# Substitutions in a minibinder directed at a RusA family endodeoxyribonuclease

The target was a RusA family crossover junction endodeoxyribonuclease from Eubacteriales. Its modelled binding site comprised a C-terminal strand, a largely nonpolar helix face and neighbouring loops bearing phenylalanines.

Target sequence: MCRSLVRIRYKAAAQGFRFPDDAQVVVQITARFPIPASKSKKVRFAMLAGQIKPAKKPDCDNIVKIVCDALNGFAYKDDAQVVLAQVAKEYTDEPRTDVSLWEV

Starting binder, 76 residues: MLVKGRSTVDEAGRRRLTIRSLLDSDFPARPSPNGNEFEYRVPRPSPDEDPMAALGRAIRRMLEALAERLARLAAQ

Modelled complex:
């Protein structure tokens, strides 16, 4: 039986979704939280402007671990290649998580 | 949950990969991915599931689905 994981890594590399095995990788994560509907217009504006941050769970260390574990073996060979991991929590009108990876 | 991936190469030849997921939103449908971009919808997490574990699983499923799709195209 063909090793599907090996073929997945090759195809991912061919599409640019995998870094070289010797790359030094930076991972940047922004978790963007929905603004509760109960907030006043003034508070909502301050949240959108970044003056109020989501000081709540999930914790930053948990976010980094889960995202890096999900990328491990796919976007890079080994999470030891991650030389810098950054995470931020922000409020937004479009709740999402943004993950950026690049080599240095 | 919608997961979108994009890969680019900068002027110095360095690779940048970006992944975006809409955690608790049923965001309106987006156009099909082009060559460097992919979108994949994953099942919504159950109410009892840790949202961050669901994010990790969604990212992994997106990467696996991408590889399967490319393998099918290469077989054509």

All structures and effects described here were model predictions, and none was tested experimentally.

Initially, the binder's second strand paired with target Thr97, Val99, Leu101 and Glu103, while its helix lay across the target helix and loops. Each step was made on, and compared with, the best design so far, called the reference. Residues belong to the binder unless identified as the target's.

## Leu66 to Tyr and Leu70 to Arg

The predicted binding outlook for Leu66 to Tyr with Leu70 to Arg was neutral, and neither helix substitution was kept. Tyr66 preserved the leucine's packing against target Phe17 and also reached target Gly16, while position 70 exchanged target Lys11 for target Ala14. These rearrangements brought no evident net benefit.

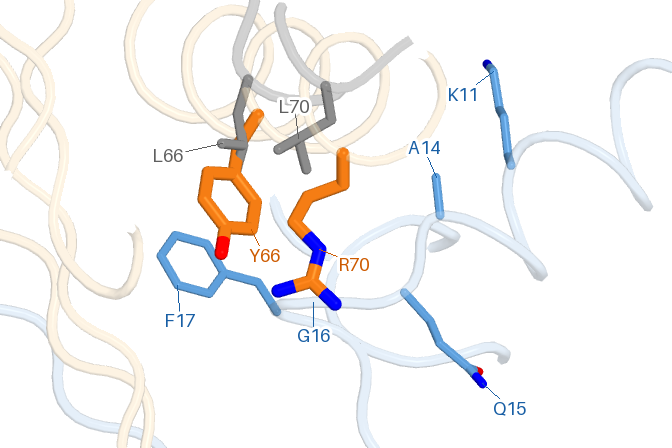
Leu66 to Tyr and Leu70 to Arg near target Lys11, Ala14, Gly16 and Phe17, with old side chains gray, new ones orange and target residues blue. Dashes in these pictures mark polar contacts in a single prediction; only those that persist from model to model count as bonds in the text.

## Arg20 to Glu

With Arg20 to Glu, computed target engagement was comparable to that of the reference, which stood. On the second strand, the arginine had lain against the similarly charged target Arg96. Glutamate instead sat near target Asp98, apparently trading one repulsion for another.

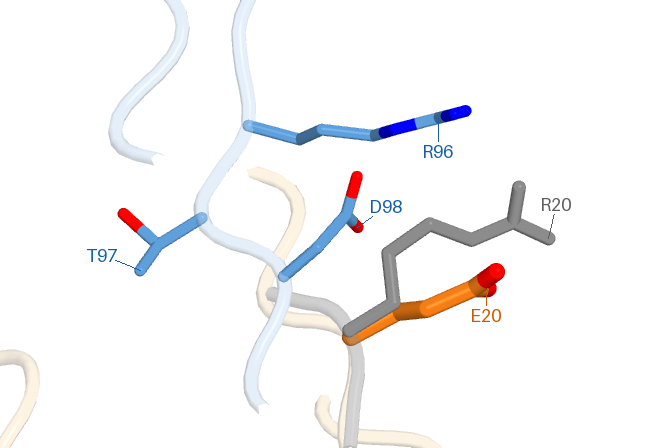
Arg20 to Glu beside target Arg96, Thr97 and Asp98.

## Gly35 to Pro

The predicted outcome of Gly35 to Pro was an improvement in binding, and the variant became the reference. This loop glycine had made no consistent target contact. Proline only grazed target Phe17, while Arg60 gained packing against target Ala70. Such small changes explained little; a residue less flexible than glycine may have steadied the loop.

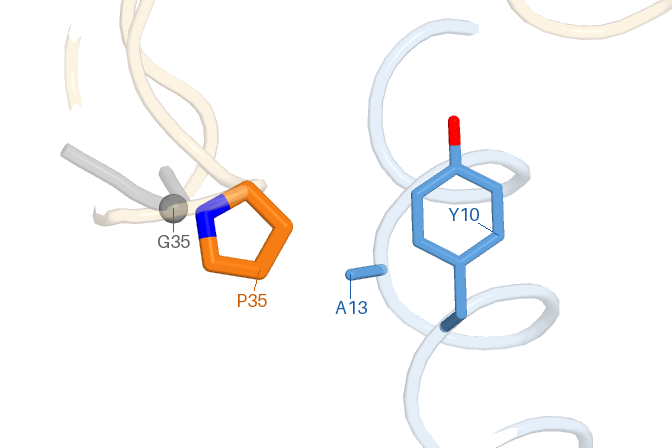
Gly35 to Pro with target Tyr10 and Ala13.

## Arg6 to Glu

When Arg6 to Glu was introduced, predicted binding declined sharply, and arginine was retained. Arg6, on the first strand, had only brushed target Phe17, and the variant could not be placed reliably on the target. That marginal contact did not explain the loss, although charge reversal might have disturbed the binder's own sheet.

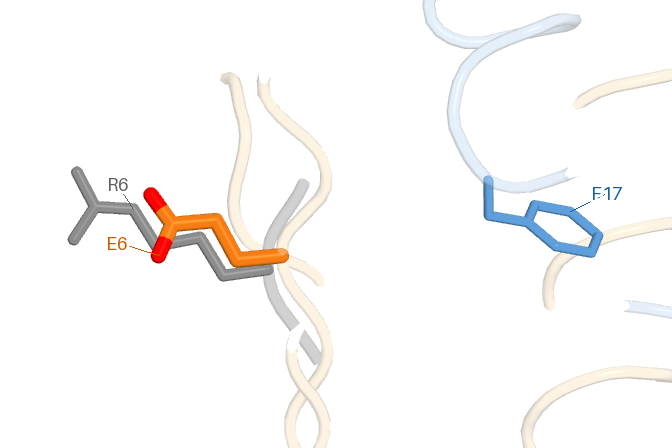
Arg6 to Glu near target Phe17.

## Ile19 to Tyr

Against the reference, Ile19 to Tyr was predicted to give a poorer binder and was discarded. Ile19 had formed a backbone hydrogen bond with target Val99 in the middle of the paired strands. No dependable bound arrangement emerged for tyrosine. Its larger, more polar side chain may have fitted less well than the strand-favoring isoleucine.

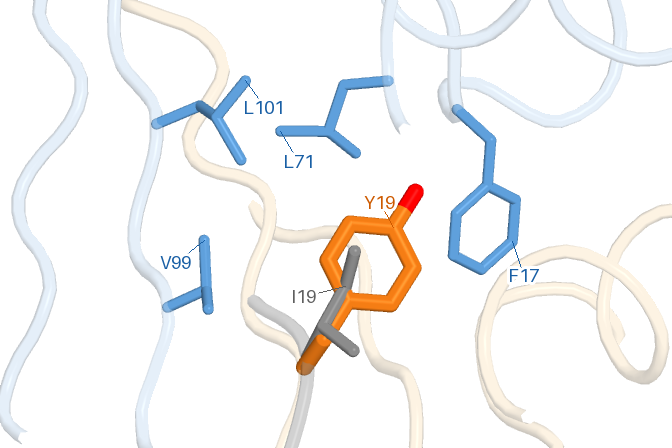
Ile19 to Tyr among target Phe17, Leu71, Val99 and Leu101.

## Leu73 to Met

For Leu73 to Met, the expected effect on binding was neutral, and the reference stood. Neither side chain made sustained target contact from this position late in the helix, consistent with tolerance of a conservative exchange.

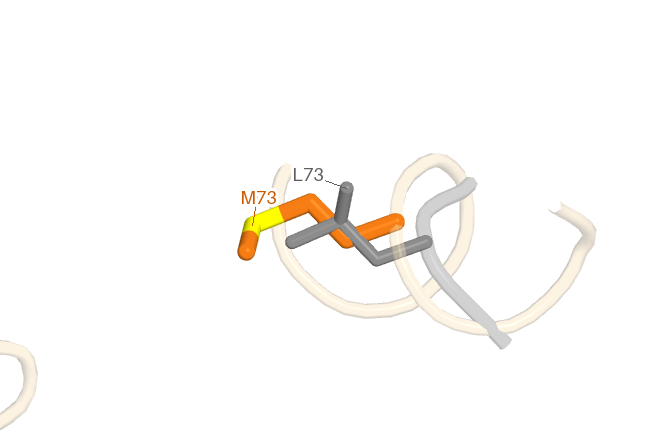
Leu73 to Met, with the old binder superimposed on the new pose and no target residue near enough to draw.

## Glu64 to Phe

Glu64 to Phe left modelled engagement comparable to the reference and was not adopted. Both side chains rested against target Phe74 from the binder helix, so offering that ring an aromatic partner seemed to add little.

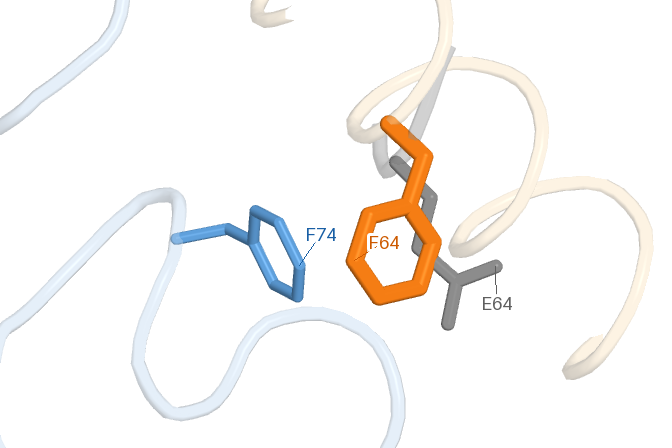
Glu64 to Phe beside target Phe74.

## Ser21 to Val

The outcome of Ser21 to Val was a large improvement in predicted binding, and it was carried forward. Both residues made the same backbone hydrogen bond with target Thr97. Elsewhere, Arg15 gained packing against target Phe17 and a hydrogen bond to the backbone of target Gly16, and Arg60 gained one to the backbone of target Asp69. Valine, being β-branched, favors extended conformations and may have stabilized the pairing strand.

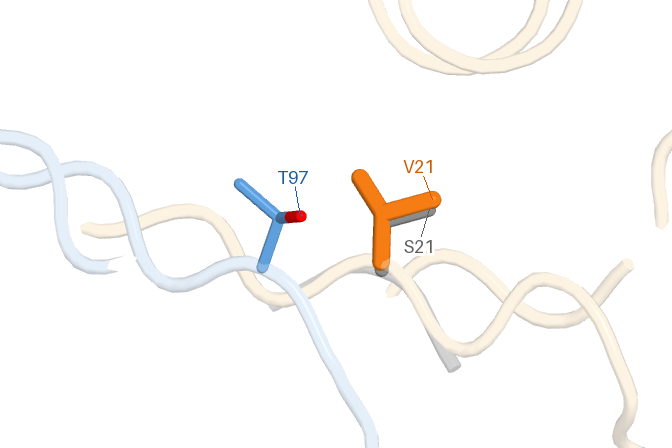
Ser21 to Val opposite target Thr97.

## Arg15 to Asp

When Arg15 to Asp was introduced into the second strand, computed binding declined, and the variant was dropped. Arginine had hydrogen-bonded to the backbone of target Gly16 and Arg18, packed along the target loop and paired with target Glu103. Aspartate retained only the contact with target Phe19, and the binder shifted, with Ser7, Leu17 and Leu70 also losing loop contacts. The short acidic side chain presumably could not replace arginine's reach or its hydrogen-bond donors.

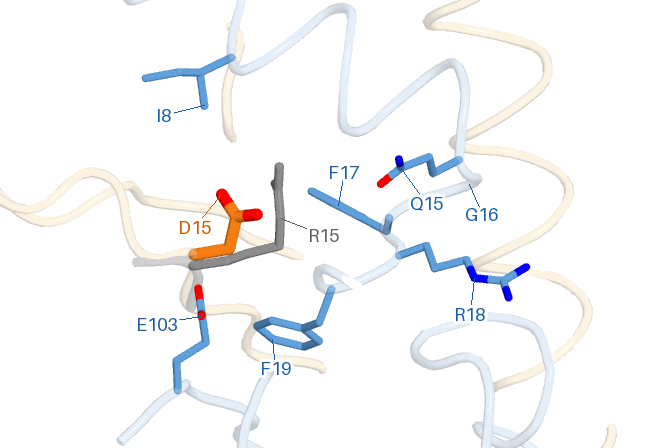
Arg15 to Asp with target Gly16, Phe17, Arg18, Phe19 and Glu103.

## Arg20 to Gln and Leu55 to Val

Together, Arg20 to Gln and Leu55 to Val were predicted to give a better binder, and both entered the reference. Glutamine replaced a salt bridge to target Asp98 with a hydrogen bond and still lay against target Arg96, now without like-charge repulsion. In the helix, Val55 kept the leucine's contact with target Thr97 but lost that with target Val67. A neutral residue plausibly suited the mixed charges facing position 20 better than arginine or glutamate, but neither substitution was examined alone.

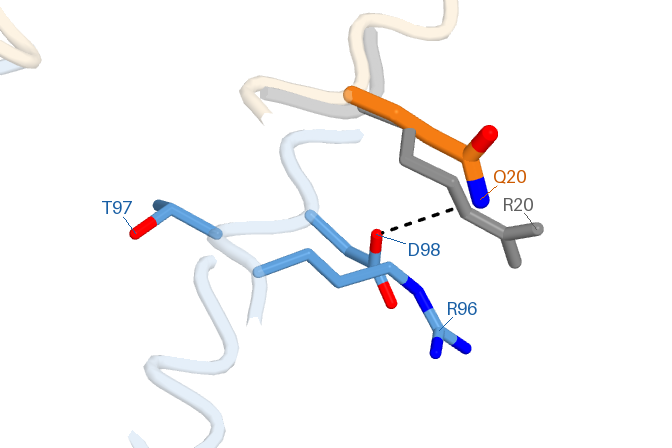
Arg20 to Gln beside target Arg96, Thr97 and Asp98.

## Pro35 to Ile and Gly56 to Asp

The computed binding outlook for Pro35 to Ile with Gly56 to Asp was neutral, so the reference stood. Isoleucine touched target Gln15, as proline by then did. In the helix, Asp56 packed against target Ile66, which glycine had scarcely reached. Contacts with the target loop were reshuffled, with Ser7 moving its hydrogen bond from the backbone of target Gly16 to that of target Gln15.

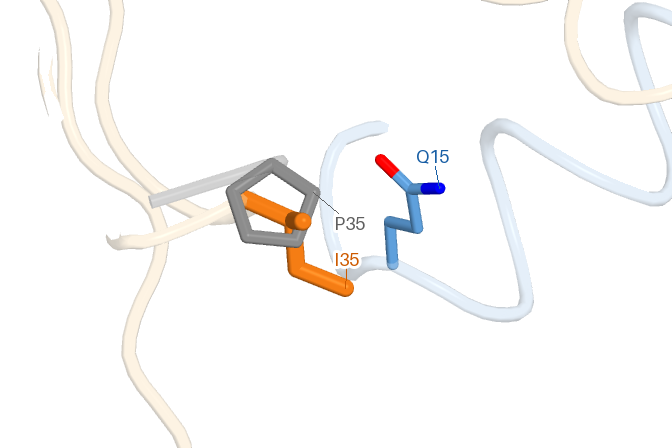
Pro35 to Ile beside target Gln15.

## Thr18 to His and Val21 to Tyr

With Thr18 to His and Val21 to Tyr, predicted engagement was greatly reduced, and the pair was rejected. His18 formed a hydrogen bond with target Ser100, where threonine had packed. Tyr21 kept the backbone bond to target Thr97 and added packing there. These contacts did not account for the loss; removing two β-branched residues may have weakened the strand.

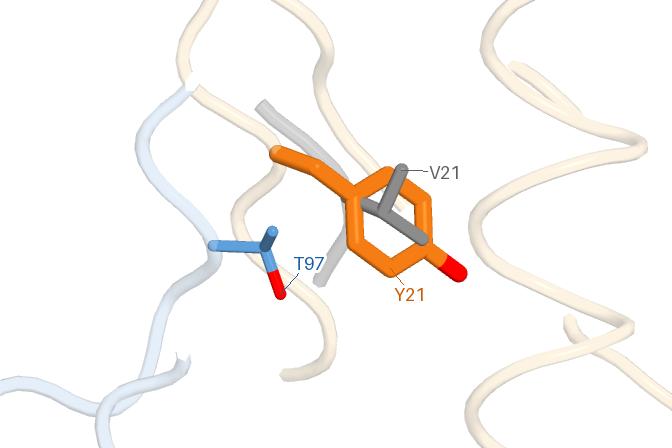
Val21 to Tyr opposite target Thr97.

## Gly56 to Leu

The outcome of Gly56 to Leu was a large loss of modelled binding, and glycine stayed. Leucine pressed against target Ile66 and Ala70, both only skimmed by glycine, while Arg60 lost its hydrogen bond to the backbone of target Asp69 and its packing against target Ala70 and Phe74. Leucine may have crowded the two helices in a way that the smaller aspartate had not.

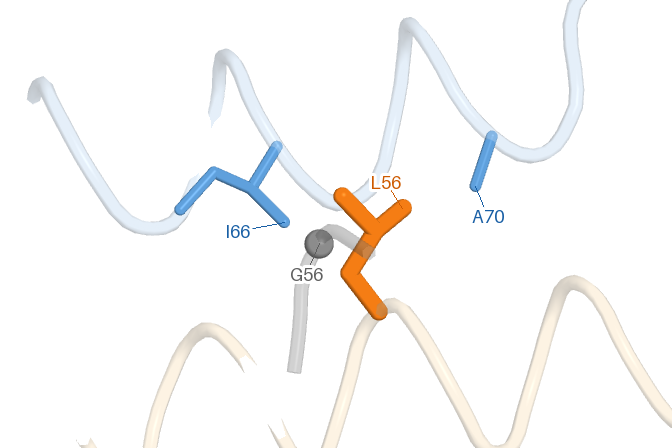
Gly56 to Leu facing target Ile66 and Ala70.

## Thr18 to Gln and Val21 to Gln

When Thr18 to Gln and Val21 to Gln were introduced, predicted binding fell steeply, and neither was kept. Packing against target Ser100 gave way to glancing contact with target Val99 and Ser100. Gln21 preserved the backbone bond to target Thr97, but Gln20 lost its hydrogen bond to target Asp98. Loss of β-branching was again a possible cause, although the two positions could not be separated.

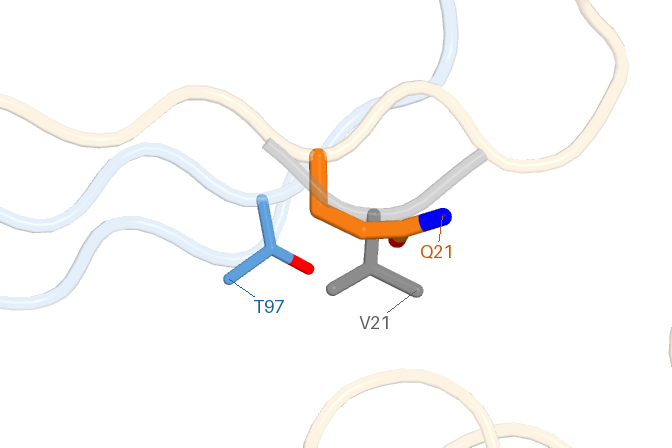
Val21 to Gln opposite target Thr97.

## Leu66 to Trp

Against the reference, Leu66 to Trp was predicted to yield a better binder and was adopted. Both residues packed against target Phe17, so no new partner explained the gain. The broad indole ring may have covered that phenylalanine more fully than leucine or tyrosine, although tyrosine had been tried only alongside Leu70 to Arg.

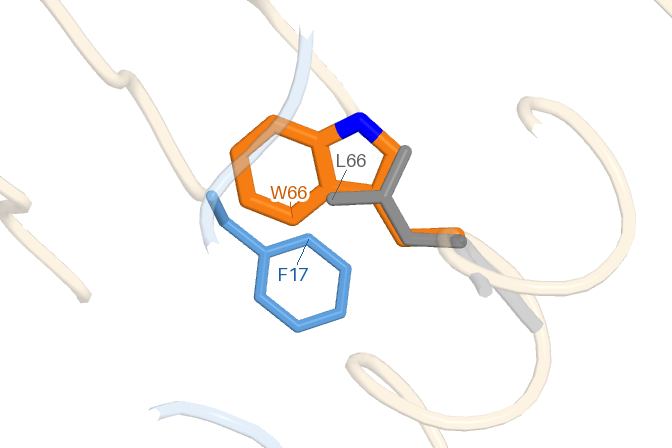
Leu66 to Trp beside target Phe17.

## Arg14 to Tyr

The predicted binding outlook for Arg14 to Tyr was neutral, and arginine remained. Early in the second strand, tyrosine maintained the packing against target Glu103 and additionally reached target Arg9, without apparent benefit.

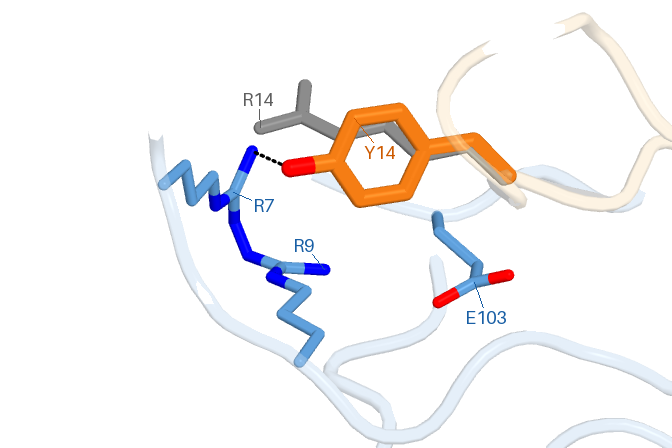
Arg14 to Tyr with target Arg7, Arg9 and Glu103.

## Ala53 to Val and Glu64 to Ala

After Ala53 to Val and Glu64 to Ala, computed engagement was comparable to the reference, and neither helix substitution was retained. Position 53 remained at the fringe of target Ile66, and Ala64 still met target Phe74. Met52 lost contact with target Ile66, and Arg60 lost a hydrogen bond to the backbone of target Ala70, at no evident net cost.

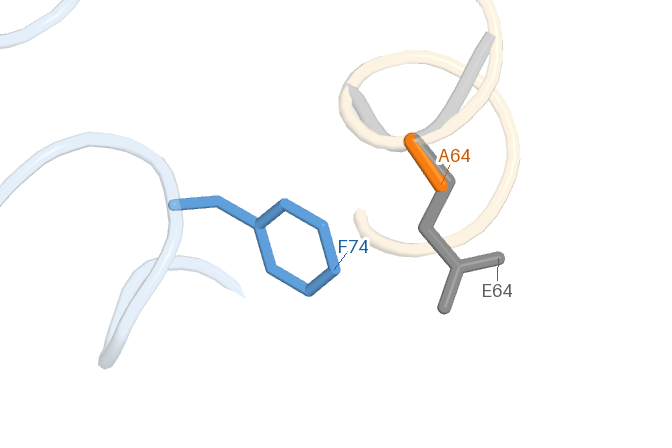
Glu64 to Ala beside target Phe74.

## Leu17 to Tyr and Asn36 to Lys

The predicted outcome of Leu17 to Tyr with Asn36 to Lys was a loss of binding, and the reference stood. On the second strand, Tyr17 kept the leucine's contacts with target Phe17, Phe19 and Leu101 and added hydrogen bonds to the backbone of target Phe17 and Arg18. Loop residue 36 lost its faint contact with target Gln15 and Gly16. Ser7 and Arg15 no longer packed against target Phe17, and Arg15 lost its backbone pairing with target Glu103. Tyrosine may have displaced its neighbours, but a contribution from lysine could not be excluded.

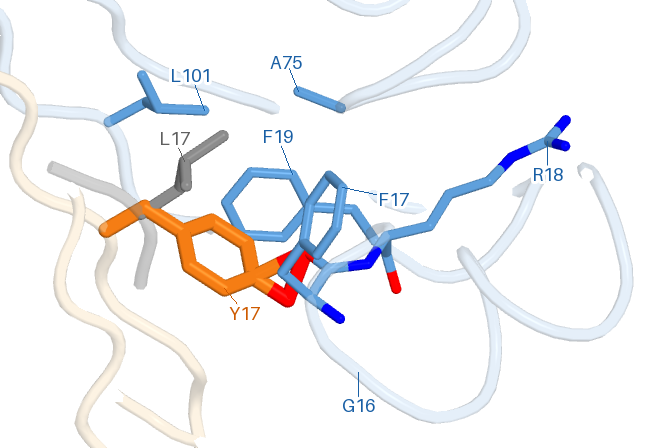
Leu17 to Tyr among target Phe17, Arg18, Phe19 and Leu101.

## The final design and the target's preferences

The best design combined Gly35 to Pro, Ser21 to Val, Arg20 to Gln, Leu55 to Val and Leu66 to Trp. It had a confidently modelled interface and was predicted to bind far better than the starting design.

Final sequence: MLVKGRSTVDEAGRRRLTIQVLLDSDFPARPSPNPNEFEYRVPRPSPDEDPMAAVGRAIRRMLEAWAERLARLAAQ

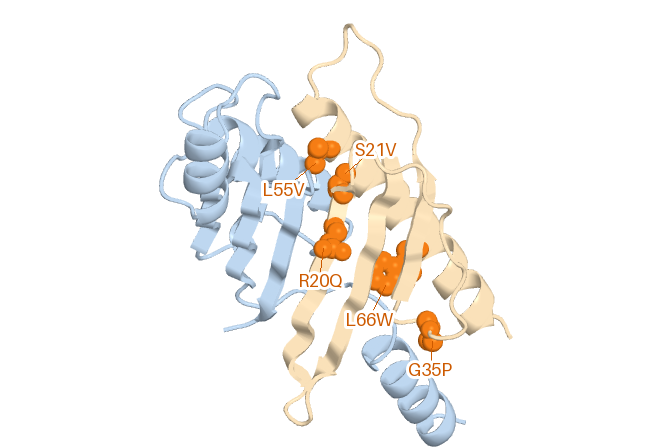
The final complex, with the target pale blue, the binder pale orange and side chains differing from the start as orange spheres.

The predictions favored a binder strand paired with the target through positions 15, 17, 19 and 21. They supported valine at 21, isoleucine over tyrosine at 19, and arginine at 15 to reach the backbone of the target loop. Paired substitutions suggested, less directly, leucine at 17, threonine at 18 and a neutral polar residue at 20, facing target Arg96 and Asp98.

In the helix, the favored design placed nonpolar Met52, Val55, Ile59 and Leu63 against the target, Arg60 within hydrogen-bonding reach of its backbone, and tryptophan at 66 against target Phe17. Loop position 35 did better with proline than glycine, while positions 14, 64 and 73 tolerated the alternatives tried. The predictions argued against acidic replacements for Arg6 or Arg15, leucine's bulk at 56, and larger side chains lacking β-branching in the middle of the pairing strand, even where these added contacts.